The target is the hydrogenase maturation protease of Insolitispirillum peregrinum.

Target sequence: MSERLTLILGLGQPGQGDAACGLQVAETLKASALATDPSVVIMTHIGDGEALLHLLRTFERVILIGGMMPFRKEPDYHGGKIVELCDWQINLPLAMDWASPARGLSITNALALAYSTGAWPDRLMVYGITGEQWWPGAPLSDEVQAILPEISQRITATVSAWLGHP

Starting binder sequence: DDVVEYLKEQFNILLKFAESLPQKDRILLMKFFLKQVERILIQFEDEEEIKKEIEELIKDIKKVIDEYKKQ

A model of the two together, with the target as the first chain:
Amino acid sequence: MSERLTLILGLGQPGQGDAACGLQVAETLKASALATDPSVVIMTHIGDGEALLHLLRTFERVILIGGMMPFRKEPDYHGGKIVELCDWQINLPLAMDWASPARGLSITNALALAYSTGAWPDRLMVYGITGEQWWPGAPLSDEVQAILPEISQRITATVSAWLGHP
Amino acid sequence: DDVVEYLKEQFNILLKFAESLPQKDRILLMKFFLKQVERILIQFEDEEEIKKEIEELIKDIKKVIDEYKKQ
Repeated sequence: MSERLTLILGLGQPGQGDAACGLQVAETLKASALATDPSVVIMTHIGDGEALLHLLRTFERVILIGGMMPFRKEPDYHGGKIVELCDWQINLPLAMDWASPARGLSITNALALAYSTGAWPDRLMVYGITGEQWWPGAPLSDEVQAILPEISQRITATVSAWLGHP
Repeated sequence: DDVVEYLKEQFNILLKFAESLPQKDRILLMKFFLKQVERILIQFEDEEEIKKEIEELIKDIKKVIDEYKKQ
């Protein structure tokens, strides 16, 4: 019988401000009780769409975590917001692509390819974090730093529900 | 512009992936990408030069979808 594994994947660019936030959330979860469950795999990647496509074919349940950068800032834009995306036919994580632009296949297009070919996991949830600062060498912004406990709690709750834990 | 250049690059990558897909999957993939580009176009309605470039890309994507349907 194949293993029924859950992937929690933090996507981002190390050392590039809020583009690293998905990596930081994944590291936080690696230190949590969730990491002691043998059916849960927690990984980080640089937002390589080809690697994501391979992982989507491997895992039954997938959590994706990453920073979100709008193509254009609107006047009321604020960083430090959690965006949950669960309906892929309507909601596209385009802002996640822009936060960590791929040199090859993008995150959104890897999802599109998996969806189009029927290689979709049983469950998929995307947790986006809106960011404020993106320059090389920057730390995570205060706004993003402030929401890390909340997003970690939400992801833990989602995975616990998927695993049938009260 | 940076956003137009990015979208054109992704289009070319998707064309390569589409070469190995059945007709139905190729069409669905390109319709999904068309939807992405159309959502981005809305954000640039007030940038005439960028808007024109994205509209041209949309025409190219639609042409590819039509070509796939003829196969």

All structures and effects reported here come from a structural model and, however plausible, remain unverified predictions.

## Variant 1

The predicted effect of L29→S + F44→E is strongly negative. In the starting binder's second helix, L29 rests against target A112 and L113, and F44 against target F71 and R72. The variant cannot be placed reliably on the target. Both mutations make a hydrophobic contact polar, a likely cause, although their shares cannot be separated.

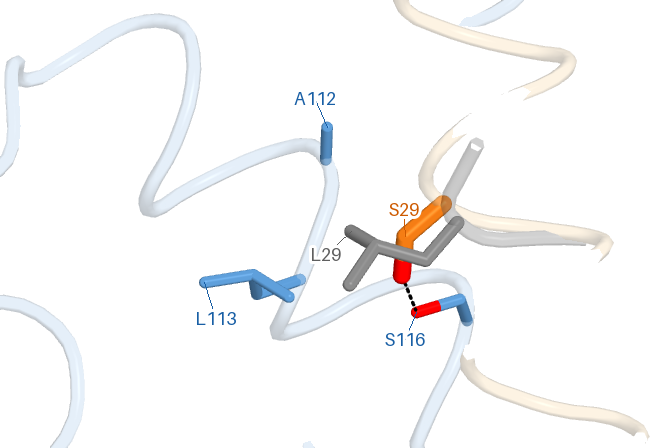
L29→S beside target A112, L113 and S116, with the old side chain in gray, the new one in orange and target residues in blue. These views use one predicted model apiece and draw its polar contacts as dashes; some don't hold up in repeat predictions, and the text doesn't count them.

## Variant 2

D2→T + Q10→D is predicted to be strongly deleterious. Binder position 2 only grazes target W98 before and after. Q10, in the first helix, hydrogen-bonds to the backbone of target G104 and S106 and to the side chains of S106 and N109. The shorter aspartate loses these bonds and sits near the like-charged target D97, making it the more probable culprit.

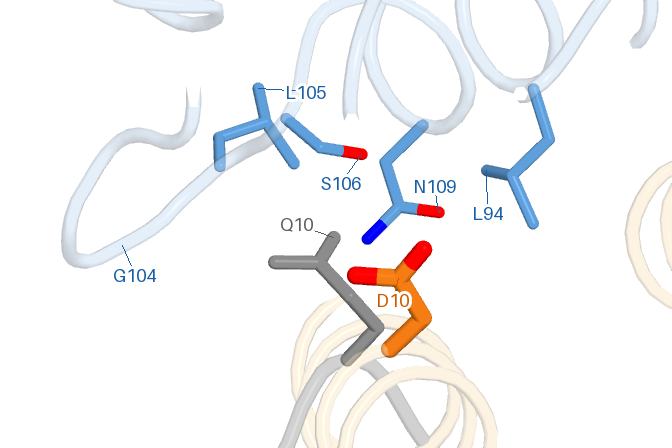
Q10→D with target G104, L105, S106 and N109.

## Variant 3

I13→A has a negative predicted effect. From the binder's first helix, I13 covers G104 and L105 in a target loop, whereas alanine only just reaches G104. This patch appears to need a larger nonpolar side chain.

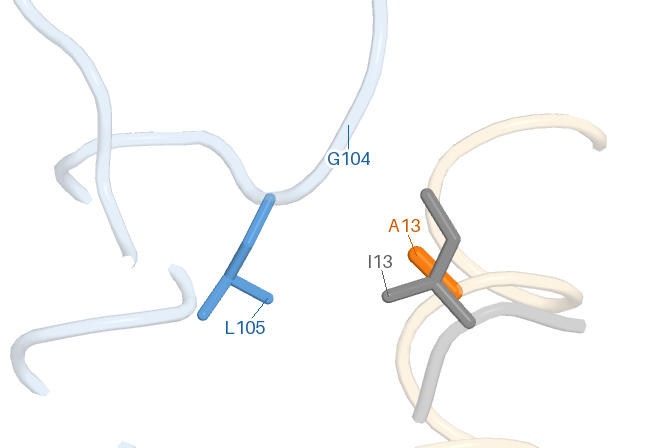
I13→A next to target G104 and L105.

## Variant 4

For Q10→Y + E47→L, the predicted effect is strongly negative. Tyrosine keeps hydrogen bonds to target S106 and N109 but not to the G104 backbone, and binder I13, L21 and L29 each lose some packing. At loop position 47, leucine still touches target R72 but cannot form the glutamate's salt bridge. Either mutation could be responsible.

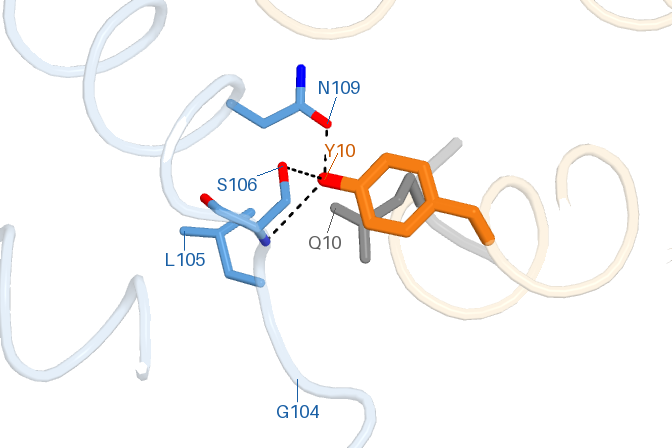
Q10→Y with target G104, L105, S106 and N109.

## Variant 5

Y6→E is predicted to be beneficial, and the variant replaces the starting design as the incumbent. In the binder's first helix, Y6 lies against target W98 and P101. Glutamate gives up that packing and approaches the negatively charged target D97. Both changes look unfavorable, so the contacts do not explain the gain.

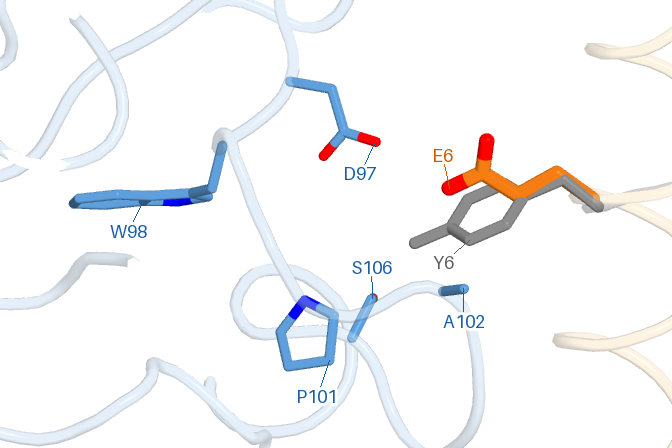
Y6→E near target D97, W98 and P101.

## Variant 6

The predicted effect of L21→I is positive, and the mutation joins E6 in the incumbent. Position 21, in the loop after the binder's first helix, contacts target T117 with either side chain, and binder D25 now reaches T117 as well. The β-branched isoleucine may seat this loop more snugly against the target helix.

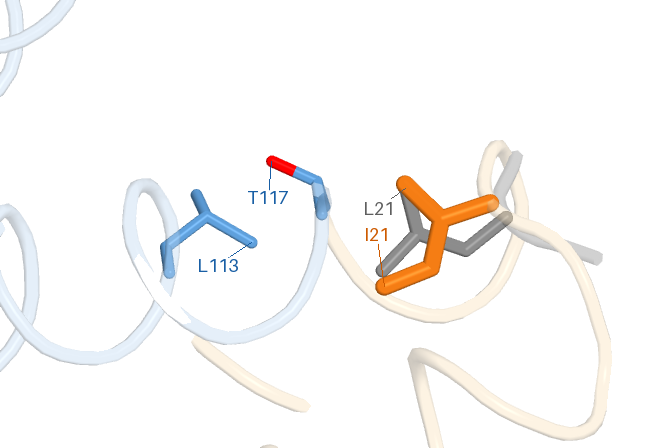
L21→I beside target L113 and T117.

## Variant 7

Q10→I + L14→N is predicted to be highly deleterious, and the model finds no dependable binding mode. Isoleucine cannot make the side-chain hydrogen bonds of binder Q10, while asparagine replaces the leucine that lies on target N109 one turn further along the helix. Swapping the polar and nonpolar roles of these neighbors probably disrupts both contacts.

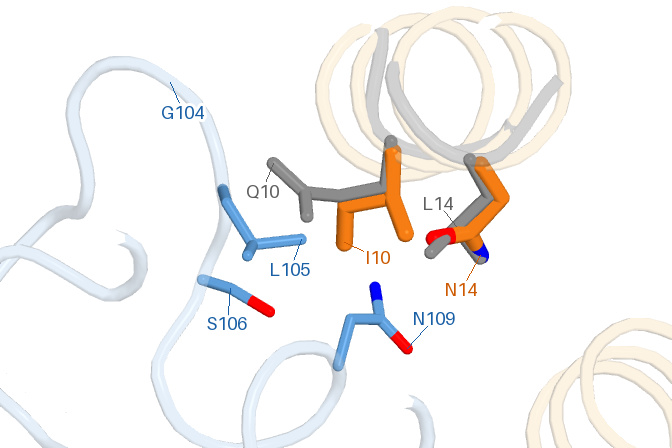
Q10→I + L14→N laid onto the earlier design's pose, with target G104, L105, S106 and N109.

## Variant 8

With D25→S, the predicted effect is negative. Near the start of the binder's second helix, D25 packs against target S116 and T117. Serine exchanges this for a hydrogen bond to the S116 backbone, and binder F44 loses contact with target R72. The new bond apparently does not replace what aspartate provides.

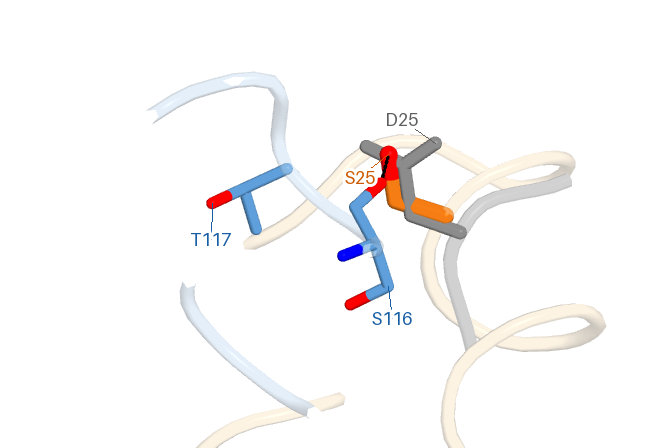
D25→S next to target S116 and T117.

## Variant 9

Q10→N + D25→S has a strongly negative predicted effect and leaves the binder's placement uncertain. D25→S alone costs less, which implicates Q10→N in the further loss. Asparagine retains the amide but is one methylene shorter, probably too short to make the same bonds to target G104, S106 and N109.

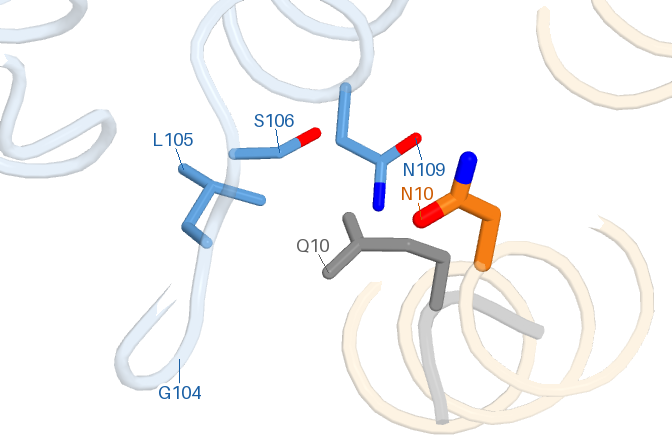
Q10→N with target G104, L105, S106 and N109.

## Variant 10

F32→L + Q36→R is predicted to be beneficial, and both mutations enter the incumbent. Both lie in the binder's second helix. F32 had been lying against target N91 and Y115, whereas leucine settles on A112. Q36 had a hydrogen bond to the target L94 backbone. Arginine instead bonds to the M96 backbone, packs against F71 and T108, and forms a salt bridge with D97. Pairing with this acidic target residue is a plausible source of the gain, but neither mutation is tested alone.

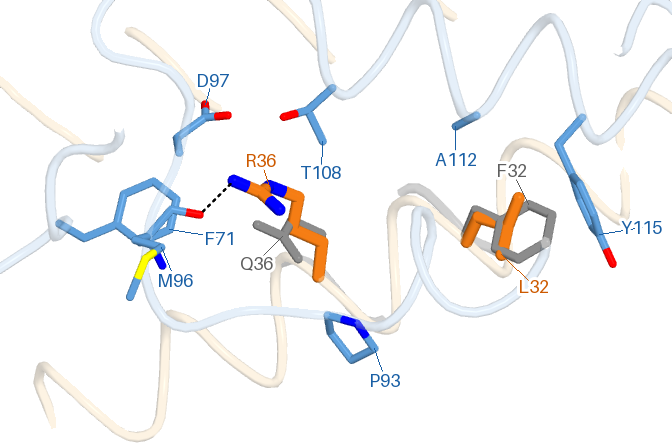
F32→L + Q36→R among target F71, M96, D97, T108, A112 and Y115.

## Variant 11

The predicted effect of D25→T is strongly negative. Threonine touches target S116 and T117 just as aspartate does, so the contacts offer no explanation. Since serine also fares worse here, the binder may depend on aspartate's charge or shape, perhaps to stabilize the start of its second helix.

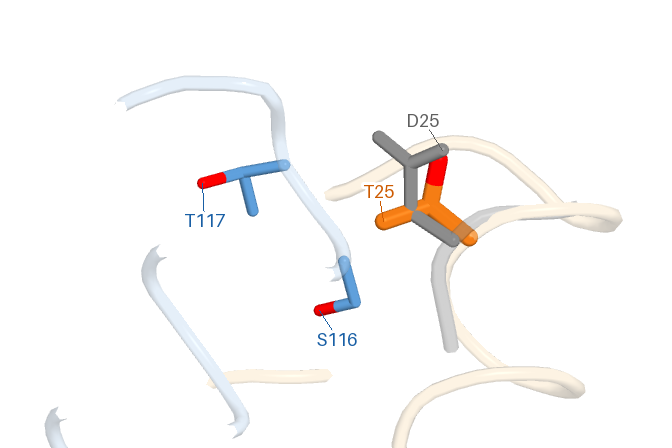
D25→T next to target S116 and T117.

## Variant 12

E6→R + L29→A is predicted to be strongly deleterious. Arginine turns the like-charge pairing with target D97 into a salt bridge, but alanine only brushes target A112 and L113, where leucine packed. Binder Q10 also loses its hydrogen bonds to target G104 and S106. Any benefit of the salt bridge seems outweighed, although neither mutation can be blamed alone.

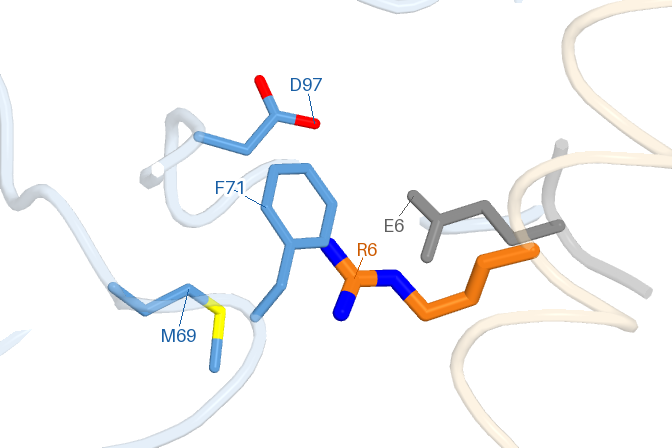
E6→R near target M69, F71 and D97.

## Variant 13

For V3→T, the predicted effect is strongly negative, with no reliable placement on the target. In the incumbent, V3, near the binder's N-terminus, only skims target F71. Threonine is similar in size but polar, which may suit an aromatic neighbor poorly, yet so marginal a contact hardly explains the size of the loss.

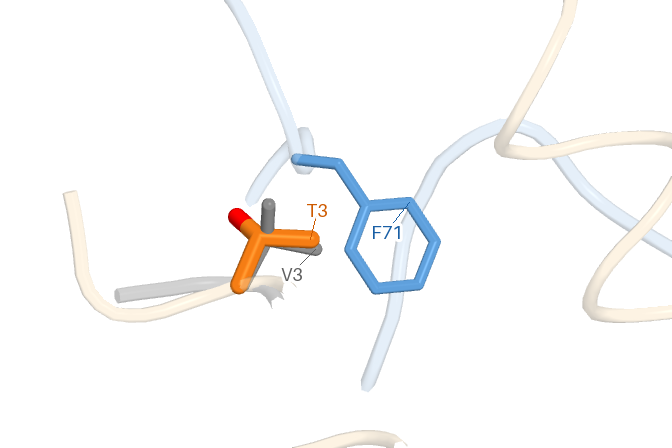
V3→T laid onto the earlier design's pose, beside target F71.

## Variant 14

L14→F + D46→F is predicted to be highly deleterious and yields no convincing complex. Binder L14 had rested on target N109, where an aromatic ring may be too bulky. D46, in the loop after the binder's second helix, had formed a salt bridge with target R72, which phenylalanine cannot do. Either change could account for the result.

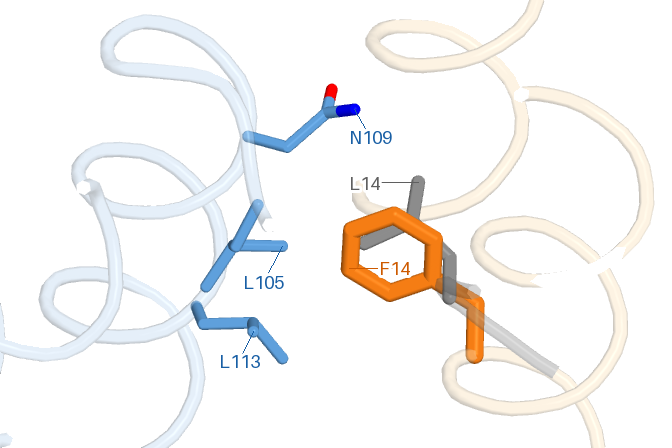
L14→F with target L105, N109 and L113.

## Variant 15

The predicted effect of E6→Y + F17→Y is positive, and the variant becomes the incumbent. In the binder's first helix, F17 lies against target E50, L105 and L113. Tyrosine keeps the leucine contacts, reaches target L53 and hydrogen-bonds to E50, so its hydroxyl appears to suit the acidic edge of a nonpolar patch.

At binder position 6, the restored tyrosine removes the like-charge pairing. It now hydrogen-bonds to target D97 and packs against F71, rather than W98 and P101 as it did at the start. Binder V3 also closes on F71. Because tyrosine lost to glutamate earlier, its value may depend on the intervening mutations, or Y17 may carry the gain.

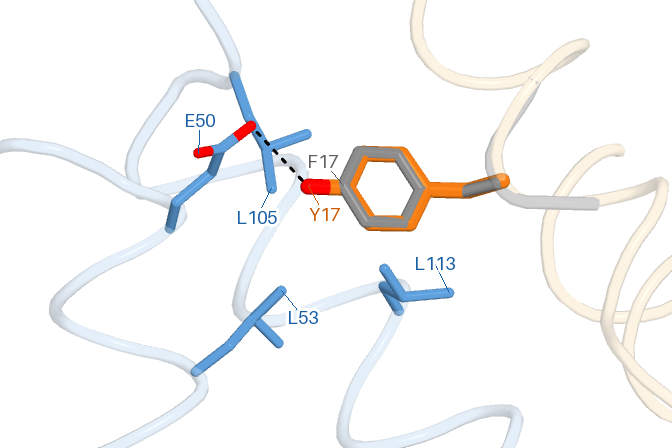
F17→Y among target E50, L53, L105 and L113.

## Variant 16

L14→T is predicted to be strongly deleterious. The smaller, polar threonine scarcely reaches target N109, and binder Y17 loses contact with target L53. Together with the asparagine and phenylalanine variants, this suggests that the site needs both the size and the nonpolar character of leucine.

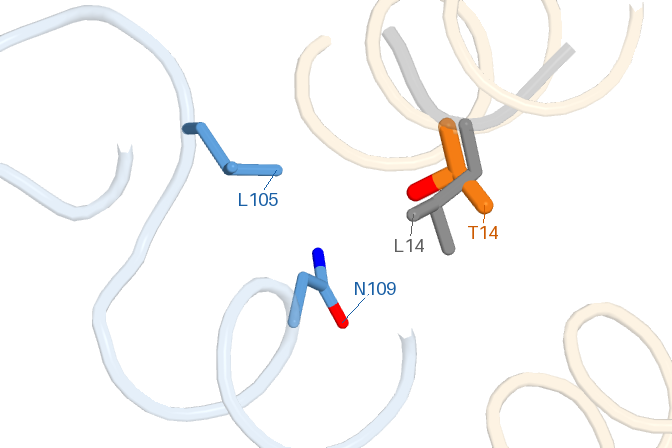
L14→T next to target L105 and N109.

## Final design

Variant 15 is the best design overall. It differs from the start by F17→Y + L21→I + F32→L + Q36→R, position 6 having returned to tyrosine. It is predicted to be far better than the starting binder, and its interface is modelled with confidence.

Final binder sequence: DDVVEYLKEQFNILLKYAESIPQKDRILLMKLFLKRVERILIQFEDEEEIKKEIEELIKDIKKVIDEYKKQ

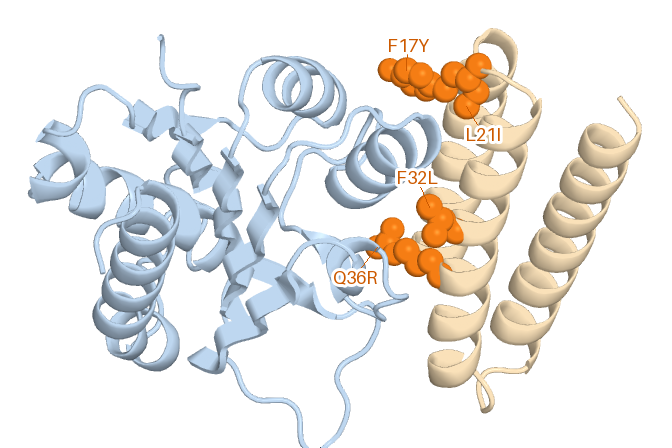
The final complex, with the target in pale blue, the binder in pale orange and the side chains that differ from the start as orange spheres.

## What the predictions favor

The predictions favor two binder helices that present nonpolar side chains to the target surface from G104 to T117, with well-placed polar groups among them. Binder I13 covers target G104 and L105, L14 lies on N109, I21 on T117, and L29 and L32 on A112, with L29 also touching L113. Medium-sized aliphatic residues suit these sites. Every variant that shrinks position 13, 14 or 29 fares worse, although the evidence for 29 comes only from paired mutations.

Among the polar contacts, glutamine is favored at binder position 10, where it bonds to target G104, S106 and N109. All variants replacing it fare much worse, though each carries a second mutation. The target's acidic residues are met by hydrogen-bond donors, with binder Y17 at E50 and binder R36 and Y6 at D97. These also arrive in pairs, and the preference at position 6 is the least settled.

At target F71 and R72, the best design retains nonpolar V3, I40 and F44 for packing and acidic D46 and E47 for salt bridges. The models argue against threonine at binder position 3 and against serine or threonine in place of D25, for reasons the contacts leave unclear. They also give no support to trading established packing for a new hydrogen bond or salt bridge on the target's A112–T117 helix face or elsewhere without testing the exchange, since variants 8 and 12 each gain such a bond and still fare worse.